# Sequence Changes in an Antibody Fv Directed at an Anti-Sigma Factor Antagonist

The target was a bacterial anti-sigma factor antagonist, and the binder was an antibody Fv. The structures were computed, and every reported effect rests on how a structure prediction model scored the interface; nothing was measured. Residues are numbered sequentially along each chain.

Target sequence: MMFSKTVEGDAIRIEISGQLDSMTAPELRPSFEALLQENPKRIVLDLSGLRLIDSSGVGAIVSLFKQVRAAGGAFEVVGVQGQPRSIFQVLRLDRVFNIA

Starting Fv, heavy and light chains: VH: DVQLQESGPSLVKPSQTLSLTCSVTGDSVTSFLWSWIRKFPGNRLEYMGYVHFDGDLFYNPSLKSRISITRDTSKNQYYLDLNSVTTEDTATYYCANGLQDYWGQGTLVTVSA VL: DIVLTQSPATLSVTPGNSVSLSCRASQSVENYLHWYQQKSHESPRLLIKFASILESGIPSRFSGSGSGTDFTLSINSVETEDFGMYFCQQSSDDNRTFGGGTKLEIK

Co-folded model of the target and the binder:
């Protein structure tokens, strides 16, 4: 699992690649906590490199989404494909994240 | 991990409202979506609907005017109300999580005069 | 509504033999097709998700195949514990309809 953060104008772009599951999702916690302390106005979460996700991984993303939106920020998910897209579709998260 | 348990009356009279509770442990009812499903005598399963974490609802069109699904986040519970029941609503009722890998044990509700 | 047609309605098999159960959808559900087992007085148990992915804890003698409209659940070397009802369910739309089921019974 790889994580990167880039400032792009008024947005913070987060890239997550590899596998996001119960074994790797805890690795994101410090980075997500640091990100939330910045009180970001807009997050773009790029999942184009994500190959596998389970409920623990989805829970981490949804938790981040809820906290960003509760603080008044915008949150987008882009690039989701393959197995992660199937999971998002079944959980109807495609409608929440406006995934095409 | 996740445990679901249905509770409510086992007998309901025709024309009344069937009300059931699903108690959830190991996850929050504010996560993803939560479903109600029923099994009729004769082994036919029917998906009844869901409540989504963002407040959206889906109801099976065959039940749309009679069904209501709600939640109480402070109790970590979600609910099924089915109005104007008939004997055709006799079934075992299940709650299940969004991926349907966790189900309650089911509760038989008989609708009889 | 997306209609799922399961065949056969009943399948009699001697333990040790292999079987295949069919589920046919009235329109494409892509890979959003799942298989459940339900024994008497038990809740449904997820066996196969997304047409072909074995759920954790399910014996490897179970497998799934297919996409679009035609799906198959296969049980290699049926064991006595496998007898019961089998249902397919689609999740490609909000109305997650079930098939009518196949009863697997001892021959």
């Amino acid at each position: 699992m790889m994580f990167s953060k880039t400032v792009e104008g008024d947005a913070i772009r987060i890239e997550i690649s590899g596998q996001l599951d119960s074994m790797t999702a805890p690795e994101l916690r410090p980075s997500f906590e640091a990100l939330l302390q910045e009180n970001p106005k807009r997050i773009v979460l790029d999942l184009s490199g994500l190959r596998l996700i389970d409920s623990s991984g989805v829970g981490a993303i949804v938790s981040l989404f809820k906290q960003v939106r509760a603080a008044g920020g915008a949150f987008e998910v882009v690039g989701v494909q393959g197995q992660p897209r199937s999971i998002f579709q079944v959980l109807r998260l495609d409608r929440v994240f406006n995934i095409a | 991990d996740v445990q679901l348990q249905e509770s409510g009356p086992s007998l309901v009279k025709p024309s009344q409202t069937l009300s059931l509770t699903c108690s959830v442990t190991g996850d929050s009812v504010t996560s993803f979506l939560w479903s109600w499903i029923r099994k009729f005598p004769g082994n036919r399963l029917e998906y009844m609907g869901y409540v989504h974490f963002d407040g959206d609802l889906f109801y099976n069109p065959s039940l749309k005017s009679r069904i209501s699904i709600t939640r109480d986040t402070s109790k970590n519970q979600y609910y099924l109300d089915l109005n104007s029941v008939t004997t055709e609503d006799t079934a075992t009722y299940y709650c299940a999580n969004g991926l349907q890998d966790y189900w309650g044990q089911g509760t038989l509700v008989t609708v009889s005069a | 509504d997306i209609v799922l047609t399961q065949s056969p309605a009943t399948l009699s098999v001697t333990p040790g033999n292999s079987v295949s159960l069919s589920c046919r959808a009235s329109q494409s559900v892509e890979n959003y097709l799942h298989w459940y087992q339900q024994k008497s007085h038990e809740s449904p148990r997820l066996l196969i998700k997304f047409a072909s992915i074995l759920e954790s804890g399910i014996p490897s003698r179970f497998s799934g195949s297919g996409s679009g409209t035609d799906f198959t659940l296969s049980i290699n070397s049926v064991e006595t514990e496998d007898f019961g009802m089998y249902f397919c369910q689609q999740s490609s739309d909000d109305n997650r309809t079930f098939g009518g089921g196949t009863k697997l019974e001892i021959k």

## Heavy-Chain Phe53 to Met, Light-Chain Asn31 to Asp

The first candidate changed heavy-chain Phe53 (CDR-H2) to Met and light-chain Asn31 (CDR-L1) to Asp. Phe53 packed against target Val62, Phe65, Lys66, Leu93 and Val96, while Asn31 only grazed target Ser86.

The candidate was about as good a predicted binder as the starting design, which remained the current lead. Met53 kept Val62, Phe65 and Val96, and Asp31 still only grazed Ser86. Met is flexible and nonpolar, which probably let it stand in for much of the aromatic ring.

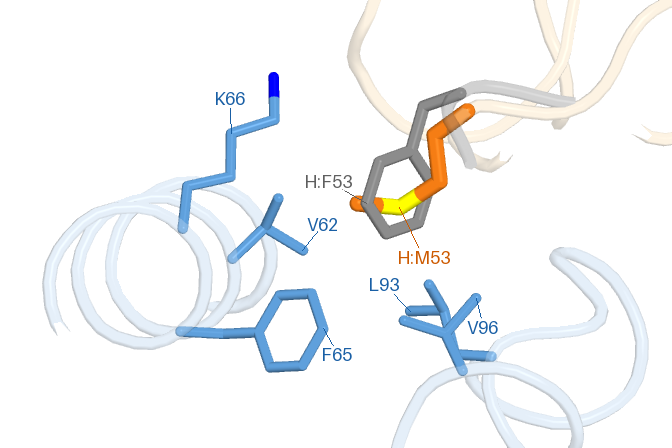
Heavy-chain Phe53 to Met, with the old side chain in gray, the new one in orange and target Val62, Phe65, Lys66, Leu93 and Val96 in blue. The close-ups each come from a single predicted structure, whose polar contacts are dashed; the text counts only contacts that most of the models share.

## Heavy-Chain His52 to Trp, Light-Chain Arg96 to Gln

The next candidate changed heavy-chain His52 (CDR-H2) to Trp and light-chain Arg96 (CDR-L3) to Gln. The His52 side chain hydrogen-bonded to the backbone of target Leu91 and packed on target Arg92. The Arg96 side chain hydrogen-bonded to the backbone of target Val90, although its charge lay close to that of Arg92.

This was a far poorer predicted binder, and the lead was retained. The model placed neither new residue with confidence, so no new contacts can be read. Trp is much bulkier than His and may not have fitted, but the two changes were not separated.

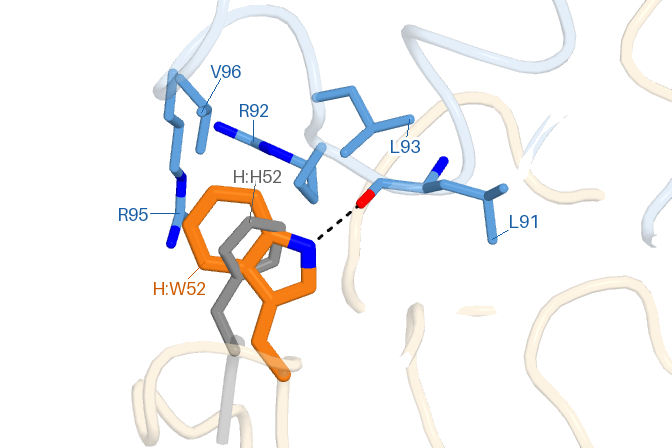
Heavy-chain His52 to Trp, shown with target Leu91, Arg92, Leu93, Arg95 and Val96.

## Heavy-Chain Ser31 to Leu, Tyr50 to His and Gly98 to Pro, Light-Chain Tyr32 to Gln

Four changes came together here: heavy-chain Ser31 (CDR-H1) to Leu, Tyr50 (CDR-H2) to His and Gly98 (CDR-H3) to Pro, and light-chain Tyr32 (CDR-L1) to Gln. Ser31 lay at the edge of target Lys66, Tyr50 hydrogen-bonded to target Arg95, and Gly98 lightly met target Val90 and Leu91. Tyr32 packed on target Ser86, Gln89 and Val90.

The result was a far poorer predicted binder, so the lead did not change. Leu31 gained packing on Gly59 and Val62, but His50 and Pro98 held no steady contact, and Gln32 kept only a hydrogen bond to Gln89. The broad loss of contacts probably outweighed the gain at Leu31.

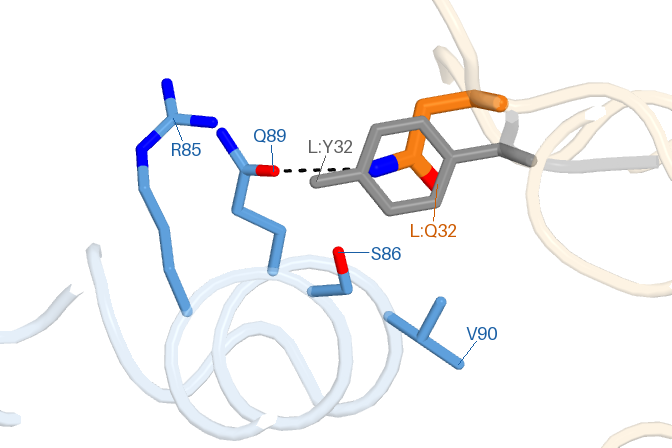
Light-chain Tyr32 to Gln, shown with target Arg85, Ser86, Gln89 and Val90.

## Heavy-Chain Phe53 to Gly, Gly98 to Asp

This candidate changed heavy-chain Phe53 to Gly and Gly98 to Asp. In the lead, Phe53 still covered target Val62, Phe65, Lys66, Leu93 and Val96, and Gly98 lightly met Val90 and Leu91.

It was predicted to be a far poorer binder and was set aside. Neither new residue was modelled in a reliable position. Gly has no side chain with which to replace the lost packing, a likely contributor, though the charge introduced at position 98 cannot be ruled out.

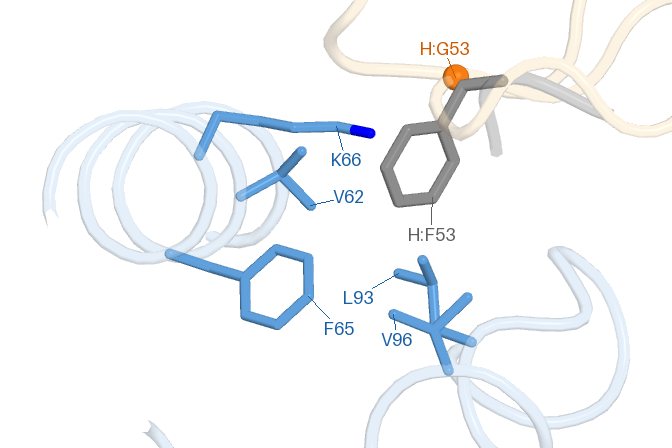
Heavy-chain Phe53 to Gly, shown with target Val62, Phe65, Lys66, Leu93 and Val96.

## Heavy-Chain Phe53 to Val, Light-Chain Arg96 to Ile

Heavy-chain Phe53 became Val and light-chain Arg96 became Ile. The first residue supplied the broad CDR-H2 packing already described; the second hydrogen-bonded through its side chain to the backbone of target Val90.

Again the candidate was a far poorer predicted binder, and the lead stood. Val53 reached only Val96, and Ile96 made no steady contact. Val is shorter than Phe or Met, and Ile cannot form the hydrogen bond made by Arg, so both changes may have contributed.

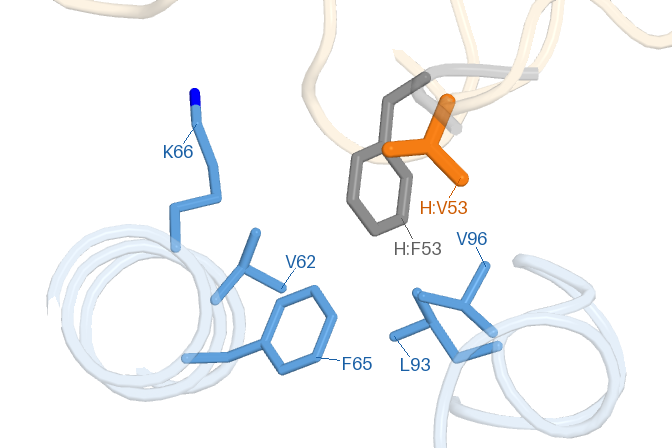
Heavy-chain Phe53 to Val, shown with target Val62, Phe65, Lys66, Leu93 and Val96.

## Heavy-Chain Tyr50 to Phe and Phe53 to Tyr, Light-Chain Tyr32 to Arg and Phe50 to Trp

The changes were heavy-chain Tyr50 to Phe and Phe53 to Tyr, with light-chain Tyr32 to Arg and Phe50 (CDR-L2) to Trp. Heavy-chain Tyr50 hydrogen-bonded to target Arg95, and Phe53 packed around Val62. Light-chain Tyr32 and Phe50 shared target Ser86 and Val90, with Tyr32 also on Gln89 and Phe50 on Ile87.

Together they gave a far poorer predicted binder, and the lead was kept. None of the four new side chains was confidently placed. The contacts therefore cannot identify a cause.

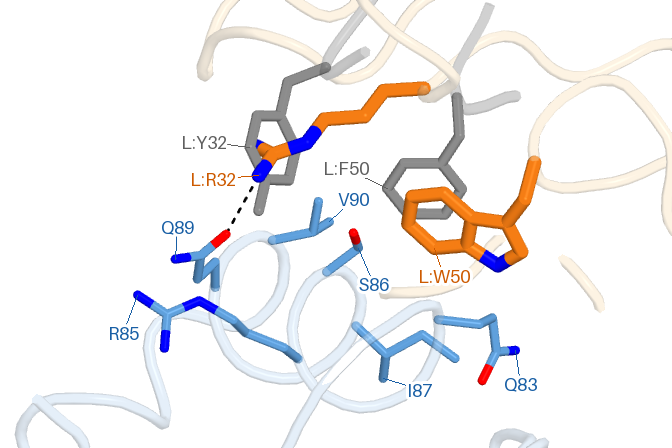
Light-chain Phe50 to Trp and Tyr32 to Arg, shown with target Gln83, Arg85, Ser86, Ile87, Gln89 and Val90.

## Heavy-Chain His52 to Trp, Phe53 to Tyr and Leu99 to Phe, Light-Chain Asp94 to Trp

This candidate combined heavy-chain His52 to Trp, Phe53 to Tyr and Leu99 (CDR-H3) to Phe with light-chain Asp94 (CDR-L3) to Trp. His52 contacted Leu91 and Arg92, Phe53 packed around Val62, and Leu99 packed on target Ile87, Val90 and Leu91. Asp94 formed salt bridges with target Arg92 and Arg95.

It proved a far poorer predicted binder, leaving the lead in place. No new side chain had a trustworthy position. Trp94 could not preserve the salt bridges because it carries no charge, but the added bulk elsewhere may have mattered as much.

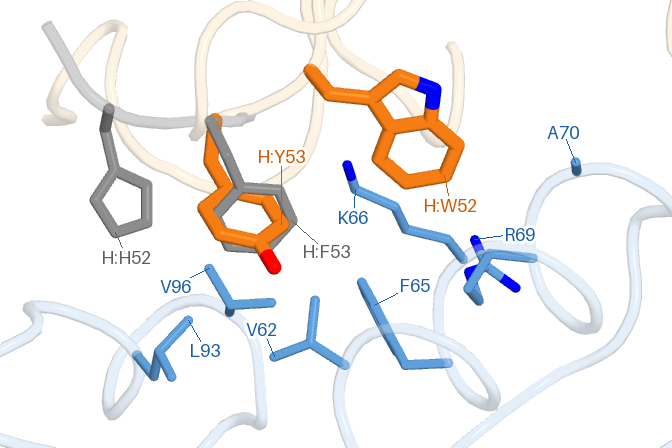
Heavy-chain Phe53 to Tyr and His52 to Trp, shown with target Val62, Phe65, Lys66, Arg69, Ala70, Leu93 and Val96.

## Heavy-Chain Phe32 to Tyr, Asp101 to Glu

Heavy-chain Phe32 (CDR-H1) became Tyr, and Asp101 (CDR-H3) became Glu. Phe32 packed on target Val58, Gly59, Val62 and Leu91; Asp101 had no steady target contact.

This pair was a better predicted binder than the starting design and became the current lead. Tyr32 packed on Ser55, Val58 and Leu91, while Glu101 hydrogen-bonded to Ser55. The longer acidic side chain of Glu plausibly helped by reaching that polar residue, although the effect of Tyr32 was not isolated.

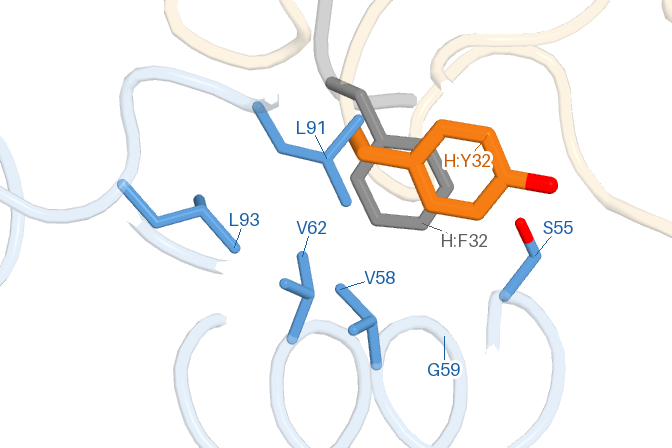
Heavy-chain Phe32 to Tyr, shown with target Ser55, Val58, Gly59, Val62, Leu91 and Leu93.

## Heavy-Chain Ser31 to Asn and Leu33 to Arg, Light-Chain Ser91 to Tyr and Asp93 to Ile

On the new lead, heavy-chain Ser31 was changed to Asn and Leu33 (CDR-H1) to Arg, and light-chain Ser91 to Tyr and Asp93 to Ile, both in CDR-L3. Ser31 grazed target Gly59 and Val62, Leu33 packed on Leu91, and Ser91 packed on Val90. The backbone of Asp93 hydrogen-bonded to Arg92.

The outcome was a far poorer predicted binder, and the lead was unchanged. Asn31 packed on Gly59 and Ser63, and Arg33 gained a hydrogen bond to the Val90 backbone, but Ile93 lost its steady contact. Arg33 also placed positive charge near Arg92, a likely penalty among several changes.

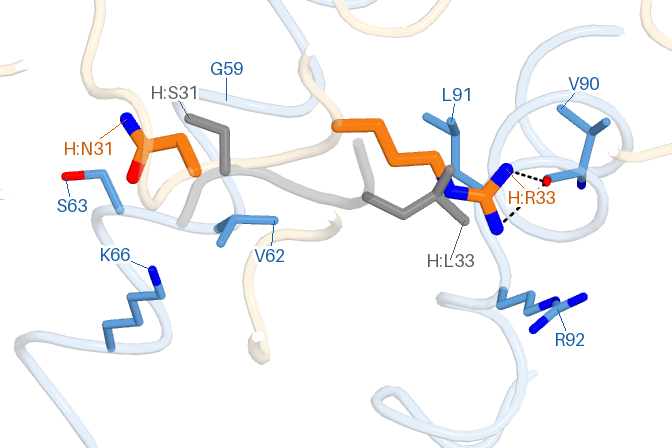
Heavy-chain Leu33 to Arg and Ser31 to Asn, shown with target Gly59, Val62, Ser63, Lys66, Val90, Leu91 and Arg92.

## Heavy-Chain Leu99 to Asn, Light-Chain Tyr32 to Trp

Here heavy-chain Leu99 became Asn and light-chain Tyr32 became Trp. Leu99 packed on target Ile87, Val90 and Leu91. Tyr32 packed on Ser86 and Val90 and hydrogen-bonded to Gln89.

The pair was a far poorer predicted binder and was not carried forward. Neither replacement was placed with confidence. Polar Asn suits a nonpolar patch less well than Leu, which may explain part of the loss.

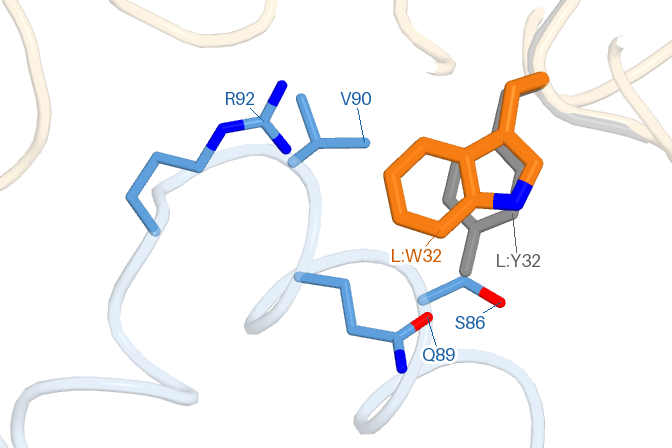
Light-chain Tyr32 to Trp, with the variant laid onto the earlier design's pose, shown with target Ser86, Gln89, Val90 and Arg92.

## Heavy-Chain Asp56 to Lys, Leu99 to Ser

Heavy-chain Asp56 (CDR-H2) was changed to Lys and Leu99 to Ser. Asp56 lay at the fringe of target Arg95, and Leu99 filled the patch formed by Ile87, Val90 and Leu91.

The candidate was a far poorer predicted binder, so the lead persisted. Lys56 packed on Arg95 despite their like charges, Ser99 merely skimmed Val90 and Leu91, and Glu101 lost its hydrogen bond to Ser55. Repulsion at position 56 and the small, polar Ser at position 99 are both plausible causes.

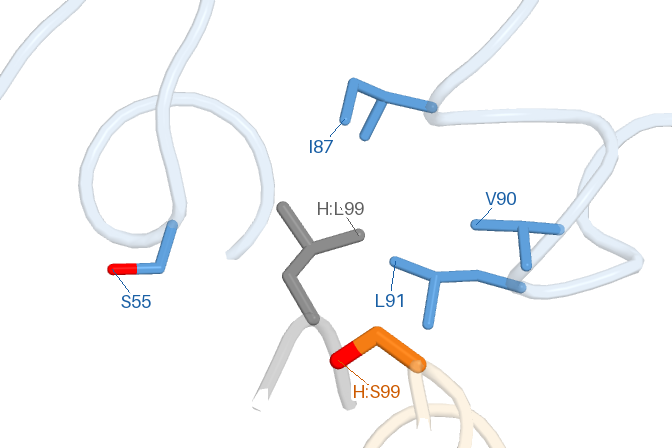
Heavy-chain Leu99 to Ser, shown with target Ser55, Ile87, Val90 and Leu91.

## Heavy-Chain Tyr32 to Phe, Light-Chain Asp94 to Ser

Heavy-chain Tyr32 was returned to Phe, and light-chain Asp94 became Ser. Tyr32 packed on target Ser55, Val58 and Leu91, and Asp94 formed a salt bridge with Arg92.

This was a poorer predicted binder, and the lead held. Phe32 packed on Val58, Gly59, Val62 and Leu91, whereas Ser94 only skimmed Arg92. The contacts do not settle which change was responsible.

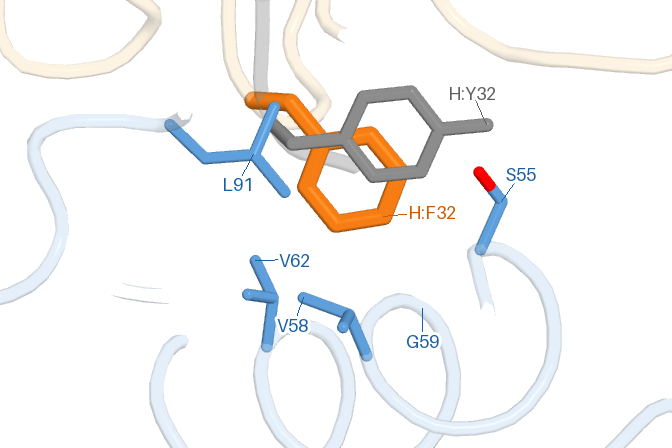
Heavy-chain Tyr32 to Phe, shown with target Ser55, Val58, Gly59, Val62 and Leu91.

## Heavy-Chain Tyr32 to Leu, Light-Chain Phe50 to Val, Ser92 to Lys and Asp94 to Ser

This candidate changed heavy-chain Tyr32 to Leu and light-chain Phe50 to Val, Ser92 (CDR-L3) to Lys and Asp94 to Ser. Tyr32 and Asp94 made the contacts just described, Phe50 packed on Ser86, Ile87 and Val90, and Ser92 grazed Arg92.

The set was a better predicted binder and replaced the lead. Leu32 packed on Ser55, Val58, Gly59 and Val62; Val50 retained only Ser86, and Lys92 and Ser94 stayed marginal. Nonpolar Leu suits Val58 and Val62, a possible source of the gain, though no change was tested alone.

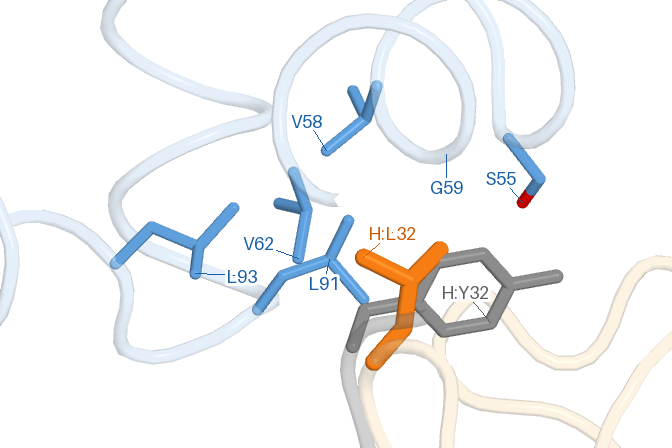
Heavy-chain Tyr32 to Leu, shown with target Ser55, Val58, Gly59, Val62, Leu91 and Leu93.

## Heavy-Chain Leu33 to Ile, Light-Chain Ser91 to Met

Heavy-chain Leu33 became Ile and light-chain Ser91 became Met. Leu33 packed on target Leu91; Ser91 packed on Val90 and hydrogen-bonded to Arg92 through its backbone.

The result was a poorer predicted binder, and the lead remained. Ile33 packed on Leu91 and Arg92, while Met91 kept Val90 but lost the backbone hydrogen bond. That loss may have contributed, with the share of each change unresolved.

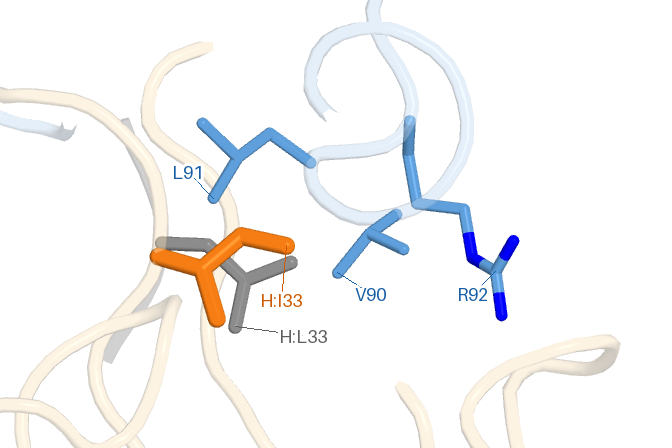
Heavy-chain Leu33 to Ile, shown with target Val90, Leu91 and Arg92.

## Heavy-Chain Phe53 to Met, Light-Chain Tyr32 to Ile

Heavy-chain Phe53 was again changed to Met, now alongside light-chain Tyr32 to Ile. Phe53 packed on target Val62, Phe65, Lys66, Leu93 and Val96, and Tyr32 on Ser86, Gln89 and Val90.

The candidate was a better predicted binder and took over as the lead. Met53 kept Val62, Leu93 and Val96, while Ile32 packed only on Gln89. Elsewhere, heavy-chain Asn97 gained a hydrogen bond to Ser55, and light-chain Val50 packed on Gln83. These gains may have offset the lost packing, but the contacts do not separate the two changes.

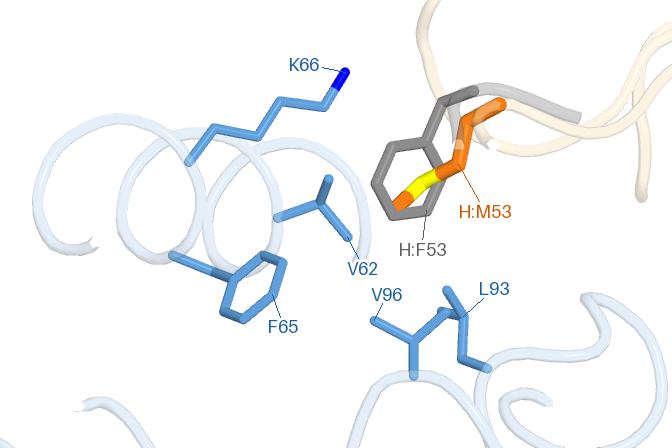
Heavy-chain Phe53 to Met, shown with target Val62, Phe65, Lys66, Leu93 and Val96.

## The Final Design

The last candidate was the best overall, a far better predicted binder than the starting design, with a confidently modelled interface.

Final Fv, heavy and light chains: VH: DVQLQESGPSLVKPSQTLSLTCSVTGDSVTSLLWSWIRKFPGNRLEYMGYVHMDGDLFYNPSLKSRISITRDTSKNQYYLDLNSVTTEDTATYYCANGLQEYWGQGTLVTVSA VL: DIVLTQSPATLSVTPGNSVSLSCRASQSVENILHWYQQKSHESPRLLIKVASILESGIPSRFSGSGSGTDFTLSINSVETEDFGMYFCQQSKDSNRTFGGGTKLEIK

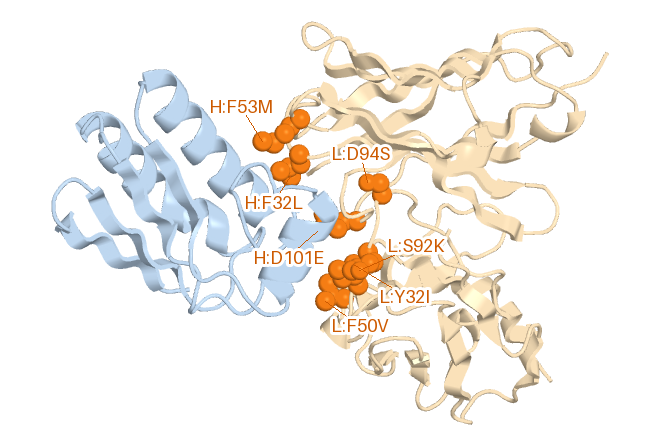
The whole final complex, with the target in pale blue, the binder in pale orange and the side chains that differ from the start as orange spheres.

## What This Target Wants from a Binder

The predictions favor a nonpolar heavy-chain core. Leu99 meets Ile87, Val90 and Leu91, and designs with Phe, Asn or Ser there all fared far worse, though always alongside other changes. Leu33 covers Leu91; Arg and Ile appeared there only in poorer candidates. At position 32, Leu belongs to the best design, but Phe and Tyr also packed well. Position 53 favors a long, nonpolar side chain, Phe or Met, over Gly or Val; Tyr appeared only in failed combinations.

Polar contacts frame this core. The predictions favor keeping heavy-chain His52, Glu101 near Ser55, and Asp56, which forms a salt bridge with Arg95 in the final model. Light-chain Arg96 is worth keeping for its hydrogen bond to the Val90 backbone, despite its proximity to Arg92. Asp94 appears dispensable, since Ser replaced it in the best design.

On the light chain, modest nonpolar residues, Ile32 and Val50, were accepted, whereas Trp at either position appeared only in far poorer candidates. The main things to avoid are new positive charge near Arg92 or Arg95, polar replacements for Leu99, and Trp at heavy-chain position 52. Because the changes were tested in groups, these remain predicted preferences, not isolated effects.